Client: The target is a PilZ domain-containing protein from Methylobacteriaceae, possibly just one domain of it: MSSHAGFPIDTPPTPGEVGLIAVDEHTSIGCWVHDISAQDVEIVVPDASLVPDVFMLTSSAKESIKVCRTLWRTDEMIGARQL

The starting design is an antibody Fv: VH: QVQLPESGPRLVKPSETLSLTCSVSGESISNRTLIWTWIRQHPGKGLEWIGNIIYTGGTIYSPSLKTRLTISIDTSKNQFYLRLNSATAADTAVYYCARARALYLGGYLWPRGMDVWGQGTTVTVSS VL: DIVMTQSPLSLPVTPGEPASISCRSSQSLEDEIFDFLKDWYLQKPGQSPQLLIYLLSERASGVPDRFSGSGSGTYFTLKISRVEAEDVGVYYCMQEAYVPLTFGQGTKVEIK

Backbone model:
Amino acid sequence: MSSHAGFPIDTPPTPGEVGLIAVDEHTSIGCWVHDISAQDVEIVVPDASLVPDVFMLTSSAKESIKVCRTLWRTDEMIGARQL
Amino acid sequence: QVQLPESGPRLVKPSETLSLTCSVSGESISNRTLIWTWIRQHPGKGLEWIGNIIYTGGTIYSPSLKTRLTISIDTSKNQFYLRLNSATAADTAVYYCARARALYLGGYLWPRGMDVWGQGTTVTVSS
Amino acid sequence: DIVMTQSPLSLPVTPGEPASISCRSSQSLEDEIFDFLKDWYLQKPGQSPQLLIYLLSERASGVPDRFSGSGSGTYFTLKISRVEAEDVGVYYCMQEAYVPLTFGQGTKVEIK
């Protein structure tokens, strides 16, 4: 119906990194993480409905687990804020 | 600090081309996480979006202006430009350039808030 | 085109009191992300617009916490918990999901 405002871009504008979302002490979901700002991340997962609104996130580059709160989600994407 | 002064002729004759420059300082116009925007505001009226451009030179234009409109970018000068052909009195407005942050989602780069604005420049189209 | 309708168009306020401005889009934005591509701007007298809220509810850098945004579907709201004299100006809502990107008609906030 209406044209959307997005510019097609094949490659993310910032480098992503592999991450893990801890669902419980035995279960993690693999994801791809993009830092948008000091506090905000955008996350790609196979099924975003499996991720709780508040979740723990680790990545290969980070020293510690970060607690994130979901700001928005789609089927495969989550925008979230650290702390 | 990021600043976006607009410049160009303040008086344009009907049928001629309205041309404006946005000079970006404190930020690279080639930044792949940003979207560059033109907005205008007619006298005593609200805000009207004109178009967006990104570092690739890709553009998205307001459909009502698209046939007369060109937005372009010059990374070597750290500037982007507005050209609006066949000006009429209806094009009289304050023109702003702005920087939008981007959200990358689904293979697309989406605008998500214009967080830096120029001071605005008044362009009058009159005989 | 998506029409953004603000209410009220004029909002006289007393400093220290709460204020609320609503915005309605003319059609539902079907994907959840498109519902979040909504902003609030303030244009103070004689100034350029400034971003207050983006992604429906996120405060822009430097914006006081007395400003908050919320909403769902076609309806969203800007709230000021305690209006200050410096908050006067024209408030605009905006959607930036569909072309043309569109603003509301503006809400003029002034001290009564």

How does it sit?

Consultant: Every structure and outcome here comes from computational prediction, with no laboratory measurement. Numbering runs sequentially along each chain.

Heavy-chain CDR-H3 lies along the target's N-terminal loop, making backbone hydrogen bonds with F7 and I9, and also reaches W72 and M77. CDR-H2 packs around target F7. Light-chain CDR-L3 bonds to the backbone of target S3 and A5, while the other light-chain loops meet L71, W72 and T74.

Client: What about I to K at heavy-chain position 60, L to I at heavy-chain 105 and F to R at light-chain 36? I60 packs against target A5 and F7, L105 against M77, and F36 has no steady contact.

Consultant: Predicted binding is essentially unchanged, so the parent sequence, our best so far, stays. K60 keeps F7 and hydrogen-bonds to the backbone of target H4 and G6. I105 moves to T74, R36 finds no steady partner, and heavy-chain I54 loses I9. Gains and losses may cancel.

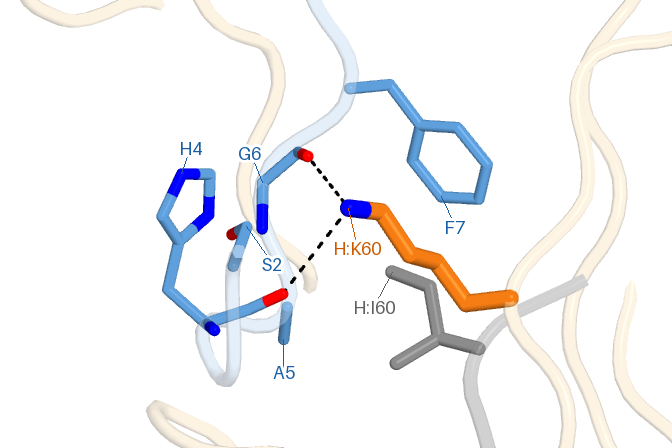
Heavy-chain I to K at position 60 near target H4, A5, G6 and F7, with the old side chain gray, the new one orange and target residues blue. In every panel, a dashed line is a polar contact in that particular model; the discussion ignores those that don't recur across predictions.

Client: And T to V at heavy-chain position 59, which only grazes target F7?

Consultant: It scores level with the parent sequence and is dropped. Valine is just as peripheral, so losing the hydroxyl probably matters little.

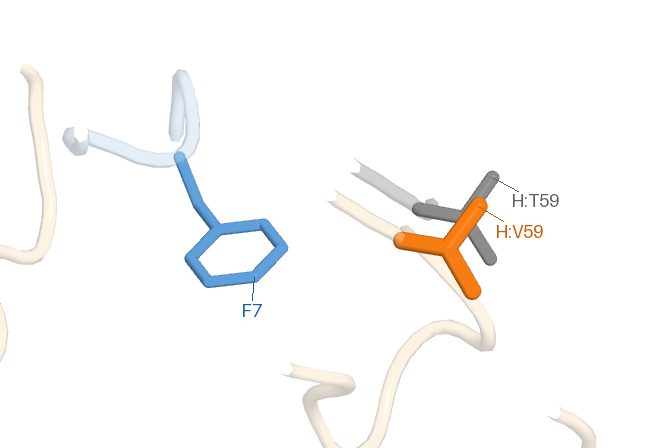
Heavy-chain T to V at position 59 beside target F7.

Client: Suppose that T59 becomes K, along with L to M at heavy-chain position 109? L109 bonds to target F7's backbone and rests on P13.

Consultant: Predicted binding is about the same, and neither swap is kept. K59 remains marginal, while M109 retains the backbone bond and packs on F7 instead of P13. The pose shifts, costing heavy-chain R32 its P13 contact, I54 its I9 contact and Y104 its bond to I9. Those contacts appear dispensable in this pose.

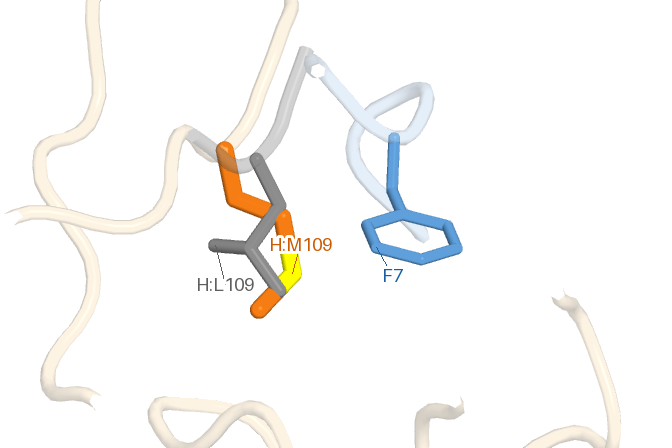
Heavy-chain L to M at position 109 by target F7, with the old binder laid onto the new pose.

Client: How about heavy-chain G to Q at position 58 and L to T at 105? G58 hardly reaches target F7, and L105 sits on M77.

Consultant: This variant scores above the parent sequence and replaces it. Q58 packs against F7, while T105 meets T74 and hydrogen-bonds to D75. Heavy-chain T33, R101 and L103 gain target P15, I36 and T74, respectively. A small hydroxyl side chain plausibly suits that acidic loop, though either swap could be responsible.

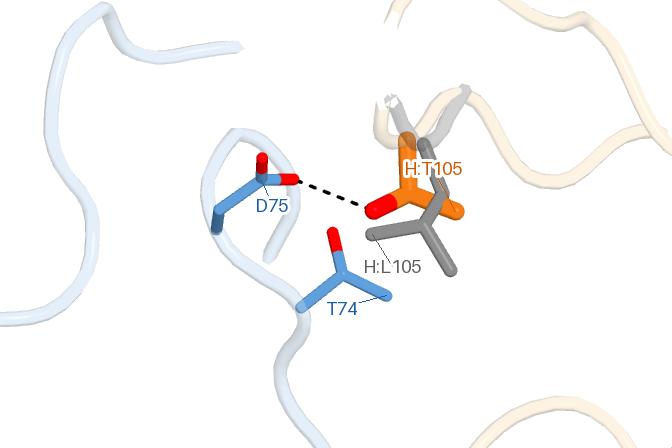
Heavy-chain L to T at position 105 by target T74 and D75, with the old binder laid onto the new pose.

Client: Heavy-chain L103 now touches target W72 and T74. What does L to W do there?

Consultant: Predicted binding is reduced, so leucine stays. W103 has no steady contact, the pose shifts, and the recent P15 and I36 contacts disappear. The indole is probably too bulky for this spot.

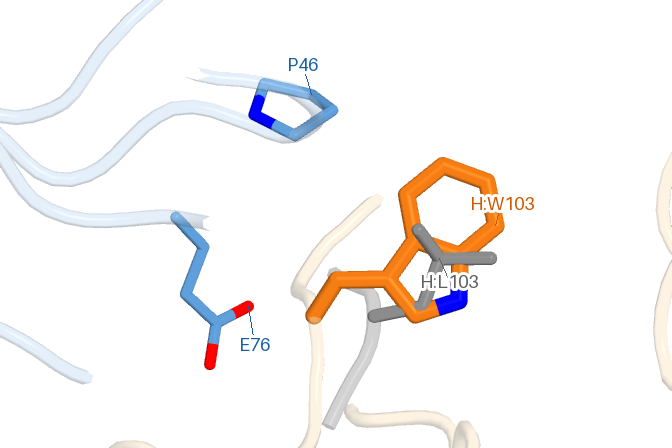
Heavy-chain L to W at position 103 with target P46 and E76, the old binder laid onto the new pose.

Client: What if heavy-chain T to V at position 59, at the edge of target F7, accompanies Y to W at 108? Y108 lies against H4, G6, F7 and P8.

Consultant: The variant scores about even and is set aside. W108 covers the same residues and V59 stays peripheral. Heavy-chain L109 gains I9 while T33 loses P15. Either aromatic ring seems adequate at 108.

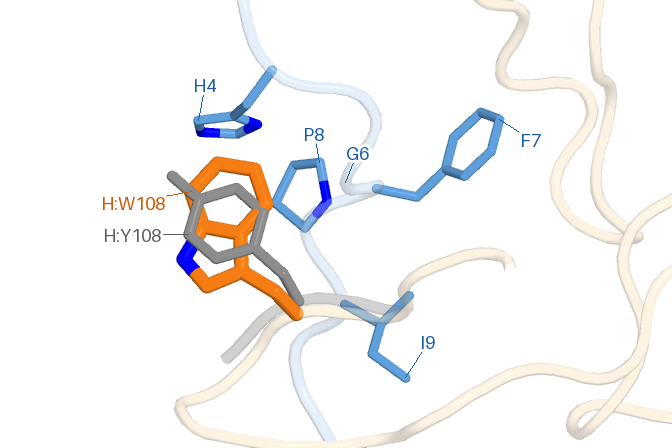
Heavy-chain Y to W at position 108 along target H4 to I9.

Client: And T to W at heavy-chain position 33, which contacts target P13 and P15?

Consultant: Predicted binding is improved, and W33 joins the parent sequence. It keeps P13, gives up P15 and reaches H34, V44 and M77, while heavy-chain Y104 loses M77. The large ring likely fills a mostly hydrophobic space between the target's loop and strands that threonine cannot span.

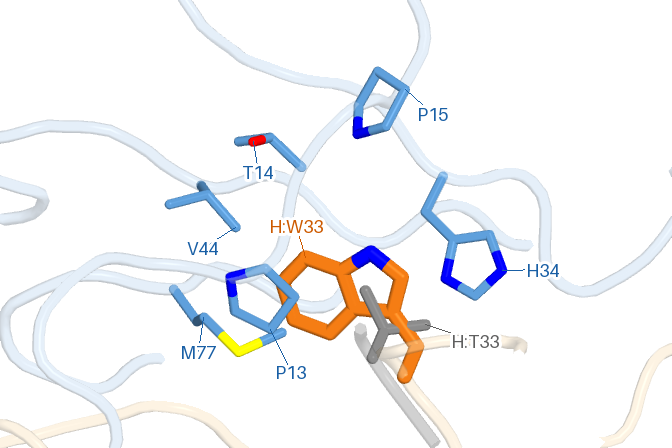
Heavy-chain T to W at position 33 among target P13, T14, P15, H34, V44 and M77.

Client: Heavy-chain G107 bonds to the backbone of target I9. What about G to N?

Consultant: Predicted binding is effectively unchanged, and glycine remains. N107 makes the same bond, though heavy-chain Y104 loses its own to I9. Asparagine's side chain apparently adds nothing to a backbone interaction.

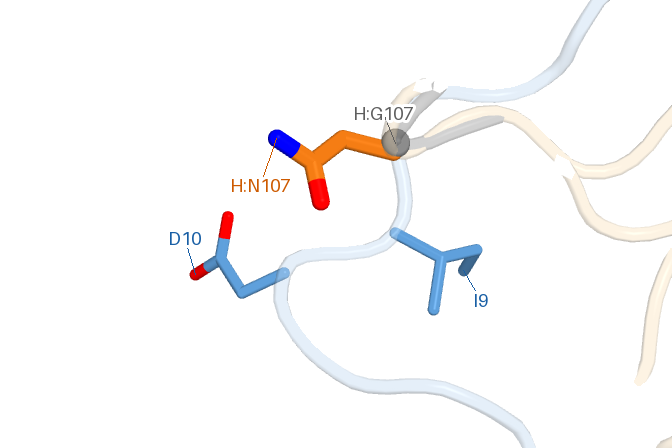
Heavy-chain G to N at position 107 near target I9 and D10.

Client: Take heavy-chain L to I at position 103, Y to L at 104 and Y to F at 108. L103 touches target W72 and T74, Y104 bonds to I9 and packs on I9, T11, P12 and P13, and Y108 covers H4 and G6 through P8.

Consultant: Together they score below the parent sequence and are discarded. I103 and F108 keep their partners, but L104 leaves the N-terminal loop, packing on E76 and bonding through its backbone to T74. Heavy-chain T105 switches its hydrogen bond from E76, its partner in the parent sequence, to D75. Losing the ring at 104 may hurt, but no swap is isolated.

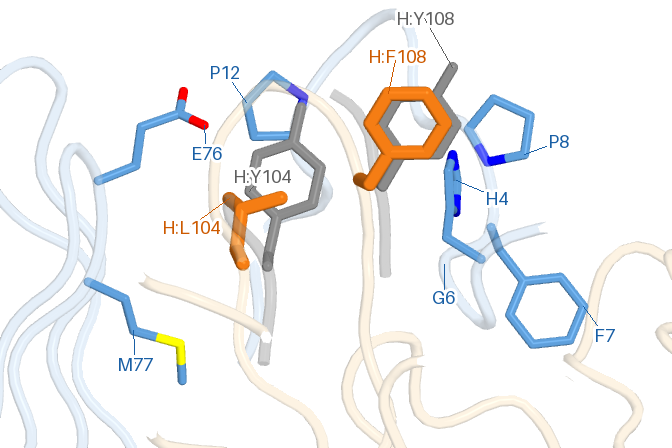
Heavy-chain Y to L at position 104 and Y to F at 108, with target H4, G6, F7, P8, P12, E76 and M77.

Client: What about light-chain L to I at position 29 and L to V at 55? L29 has no steady contact, and L55 leans on target W72.

Consultant: The variant scores much like the parent sequence, which stays. I29 still has no steady partner and V55 still reaches W72, so a smaller hydrophobic side chain seems sufficient there.

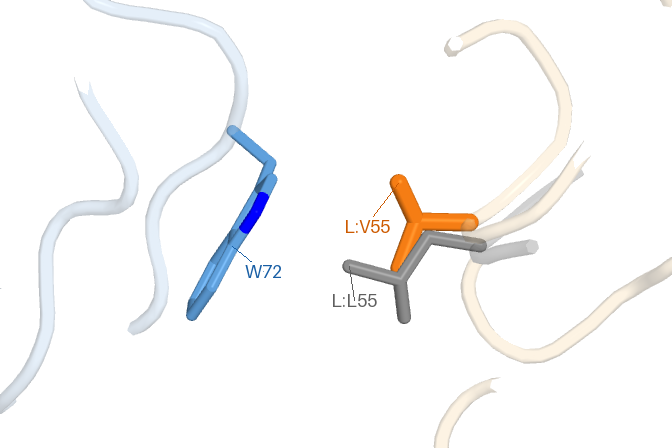
Light-chain L to V at position 55 against target W72.

Client: Consider heavy-chain R to G at position 32, Y to F at 104 and G to R at 106. R32 rests on target P13, Y104 bonds to I9 and packs along that loop, and G106's backbone bonds to E76.

Consultant: Predicted binding is improved, and all three swaps are carried forward. R106 keeps the backbone bond and adds a salt bridge to D75. F104 lacks the hydroxyl bond but packs on I9, T11, P12 and E76. G32 scarcely meets P13, while heavy-chain W33 gains a bond to T14's backbone and R101 loses I36. Positive charge beside the acidic loop is a plausible cause, though the credit cannot be divided.

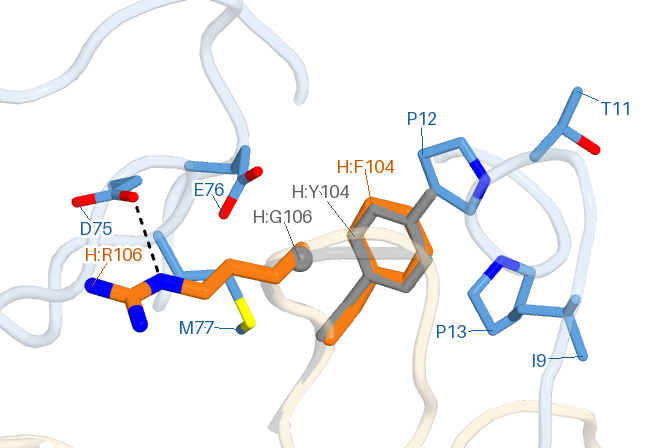
Heavy-chain Y to F at position 104 and G to R at 106, with target I9, T11, P12, P13, D75 and E76.

Client: And heavy-chain I to K at position 60 and L to I at 103, with light-chain D to E at 35? I60 touches target A5 and F7, L103 touches W72 and T74, and D35 has no steady contact.

Consultant: That scores below the parent sequence and is not kept. K60 again bonds to the H4 and G6 backbone, I103 trades T74 for M77, and E35 stays unengaged. Contacts gained elsewhere with target P8, I36 and L71 evidently do not compensate.

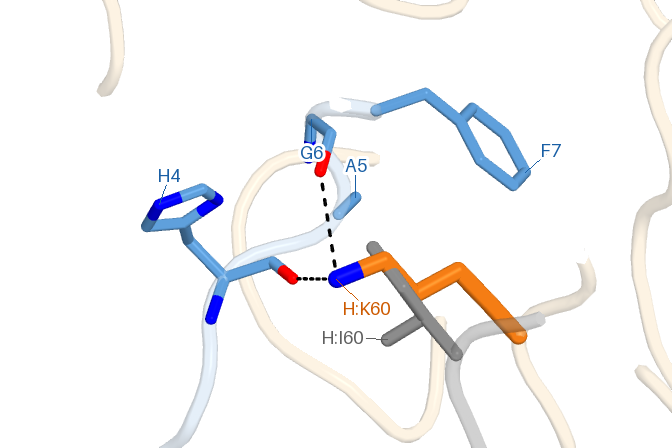
Heavy-chain I to K at position 60 by target H4, A5, G6 and F7.

Client: What does heavy-chain L to I at position 103 do alone, given leucine's hold on target W72 and T74?

Consultant: Predicted binding is reduced, so L103 stays. I103 keeps only W72, although heavy-chain R101 gains I36 and light-chain E58 gains L71. Isoleucine branches nearer the backbone and probably fits less well, which may also contribute to the earlier drops in variants carrying it.

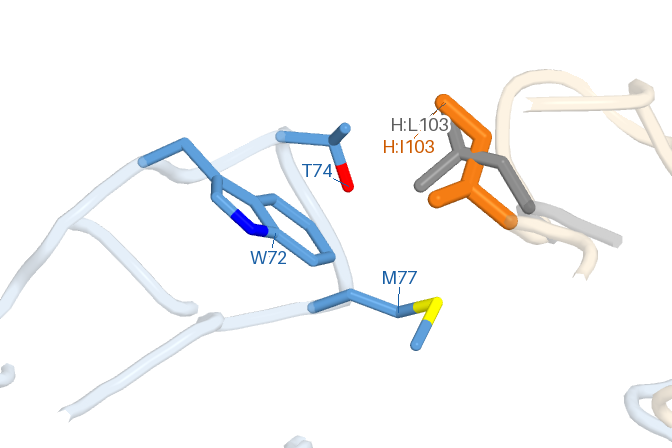
Heavy-chain L to I at position 103 near target W72, T74 and M77.

Client: Heavy-chain T105 packs on target T74 and hydrogen-bonds to E76. What about T back to L?

Consultant: It scores far below the parent sequence, and threonine is retained. L105 still meets T74, but its side chain cannot make the hydrogen bond, and heavy-chain R106 also loses its backbone bond to E76. Threonine likely anchors this part of CDR-H3 to the acidic loop.

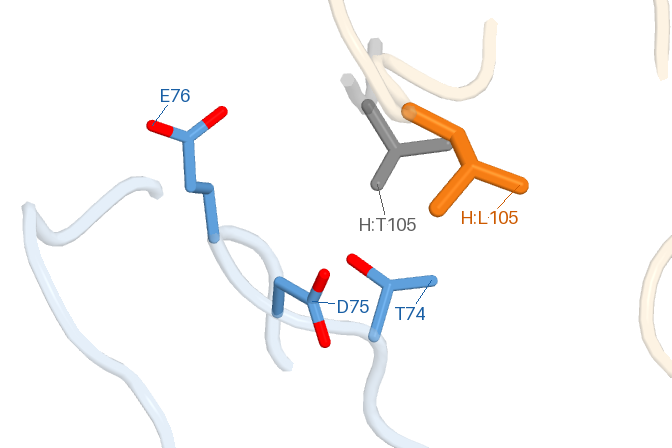
Heavy-chain T to L at position 105 beside target T74, D75 and E76.

Client: How does heavy-chain L to I at position 103 fare with light-chain D to E at 35? L103 contacts target W72 and T74, while D35 has no steady partner.

Consultant: Predicted binding is reduced, and the parent sequence stands. The contacts resemble those with I103 alone, and E35 makes no steady contact, so isoleucine is the likely cause.

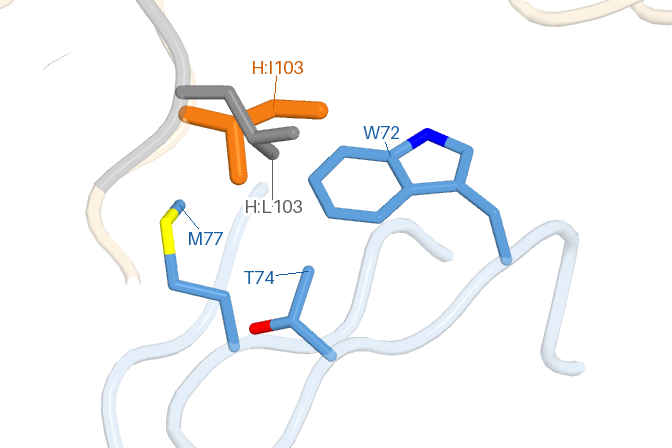
Heavy-chain L to I at position 103 with target W72, T74 and M77.

Client: Which design is best overall?

Consultant: The one carrying heavy-chain G32, W33, Q58, F104, T105 and R106. It scores far above the start, with a moderately confident predicted interface: VH: QVQLPESGPRLVKPSETLSLTCSVSGESISNGWLIWTWIRQHPGKGLEWIGNIIYTGQTIYSPSLKTRLTISIDTSKNQFYLRLNSATAADTAVYYCARARALFTRGYLWPRGMDVWGQGTTVTVSS VL: DIVMTQSPLSLPVTPGEPASISCRSSQSLEDEIFDFLKDWYLQKPGQSPQLLIYLLSERASGVPDRFSGSGSGTYFTLKISRVEAEDVGVYYCMQEAYVPLTFGQGTKVEIK

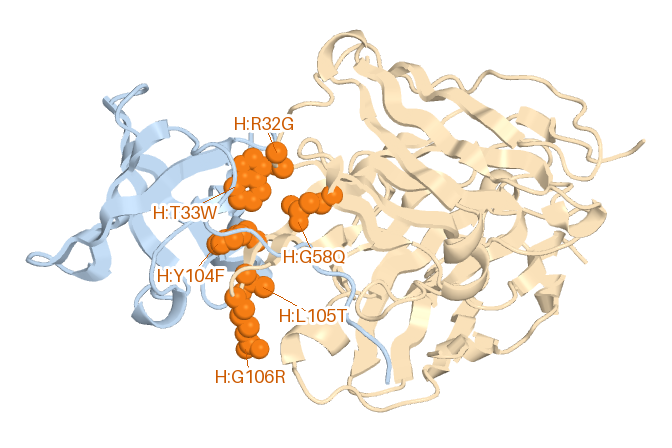
The final complex, with the target pale blue, the binder pale orange and side chains that differ from the start as orange spheres.

Client: What does this target want from a binder?

Consultant: The predictions favor backbone pairing with its N-terminal loop through heavy-chain 107 and 109 and light-chain 97 and 99, with CDR-H2 packed around target F7. On the heavy chain, they favor tryptophan at 33 to reach target H34, V44 and M77, leucine at 103 against W72 and T74, and threonine at 105 to bond with the acidic loop. Aromatic rings at 104 and 108, glutamine at 58 and arginine at 106, facing target D75, also fit, though none is tested alone.

They argue against tryptophan or isoleucine at heavy-chain 103 and especially leucine at 105. The swaps tried at heavy-chain 59 and 107 and light-chain 29 and 55 offer no predicted gain.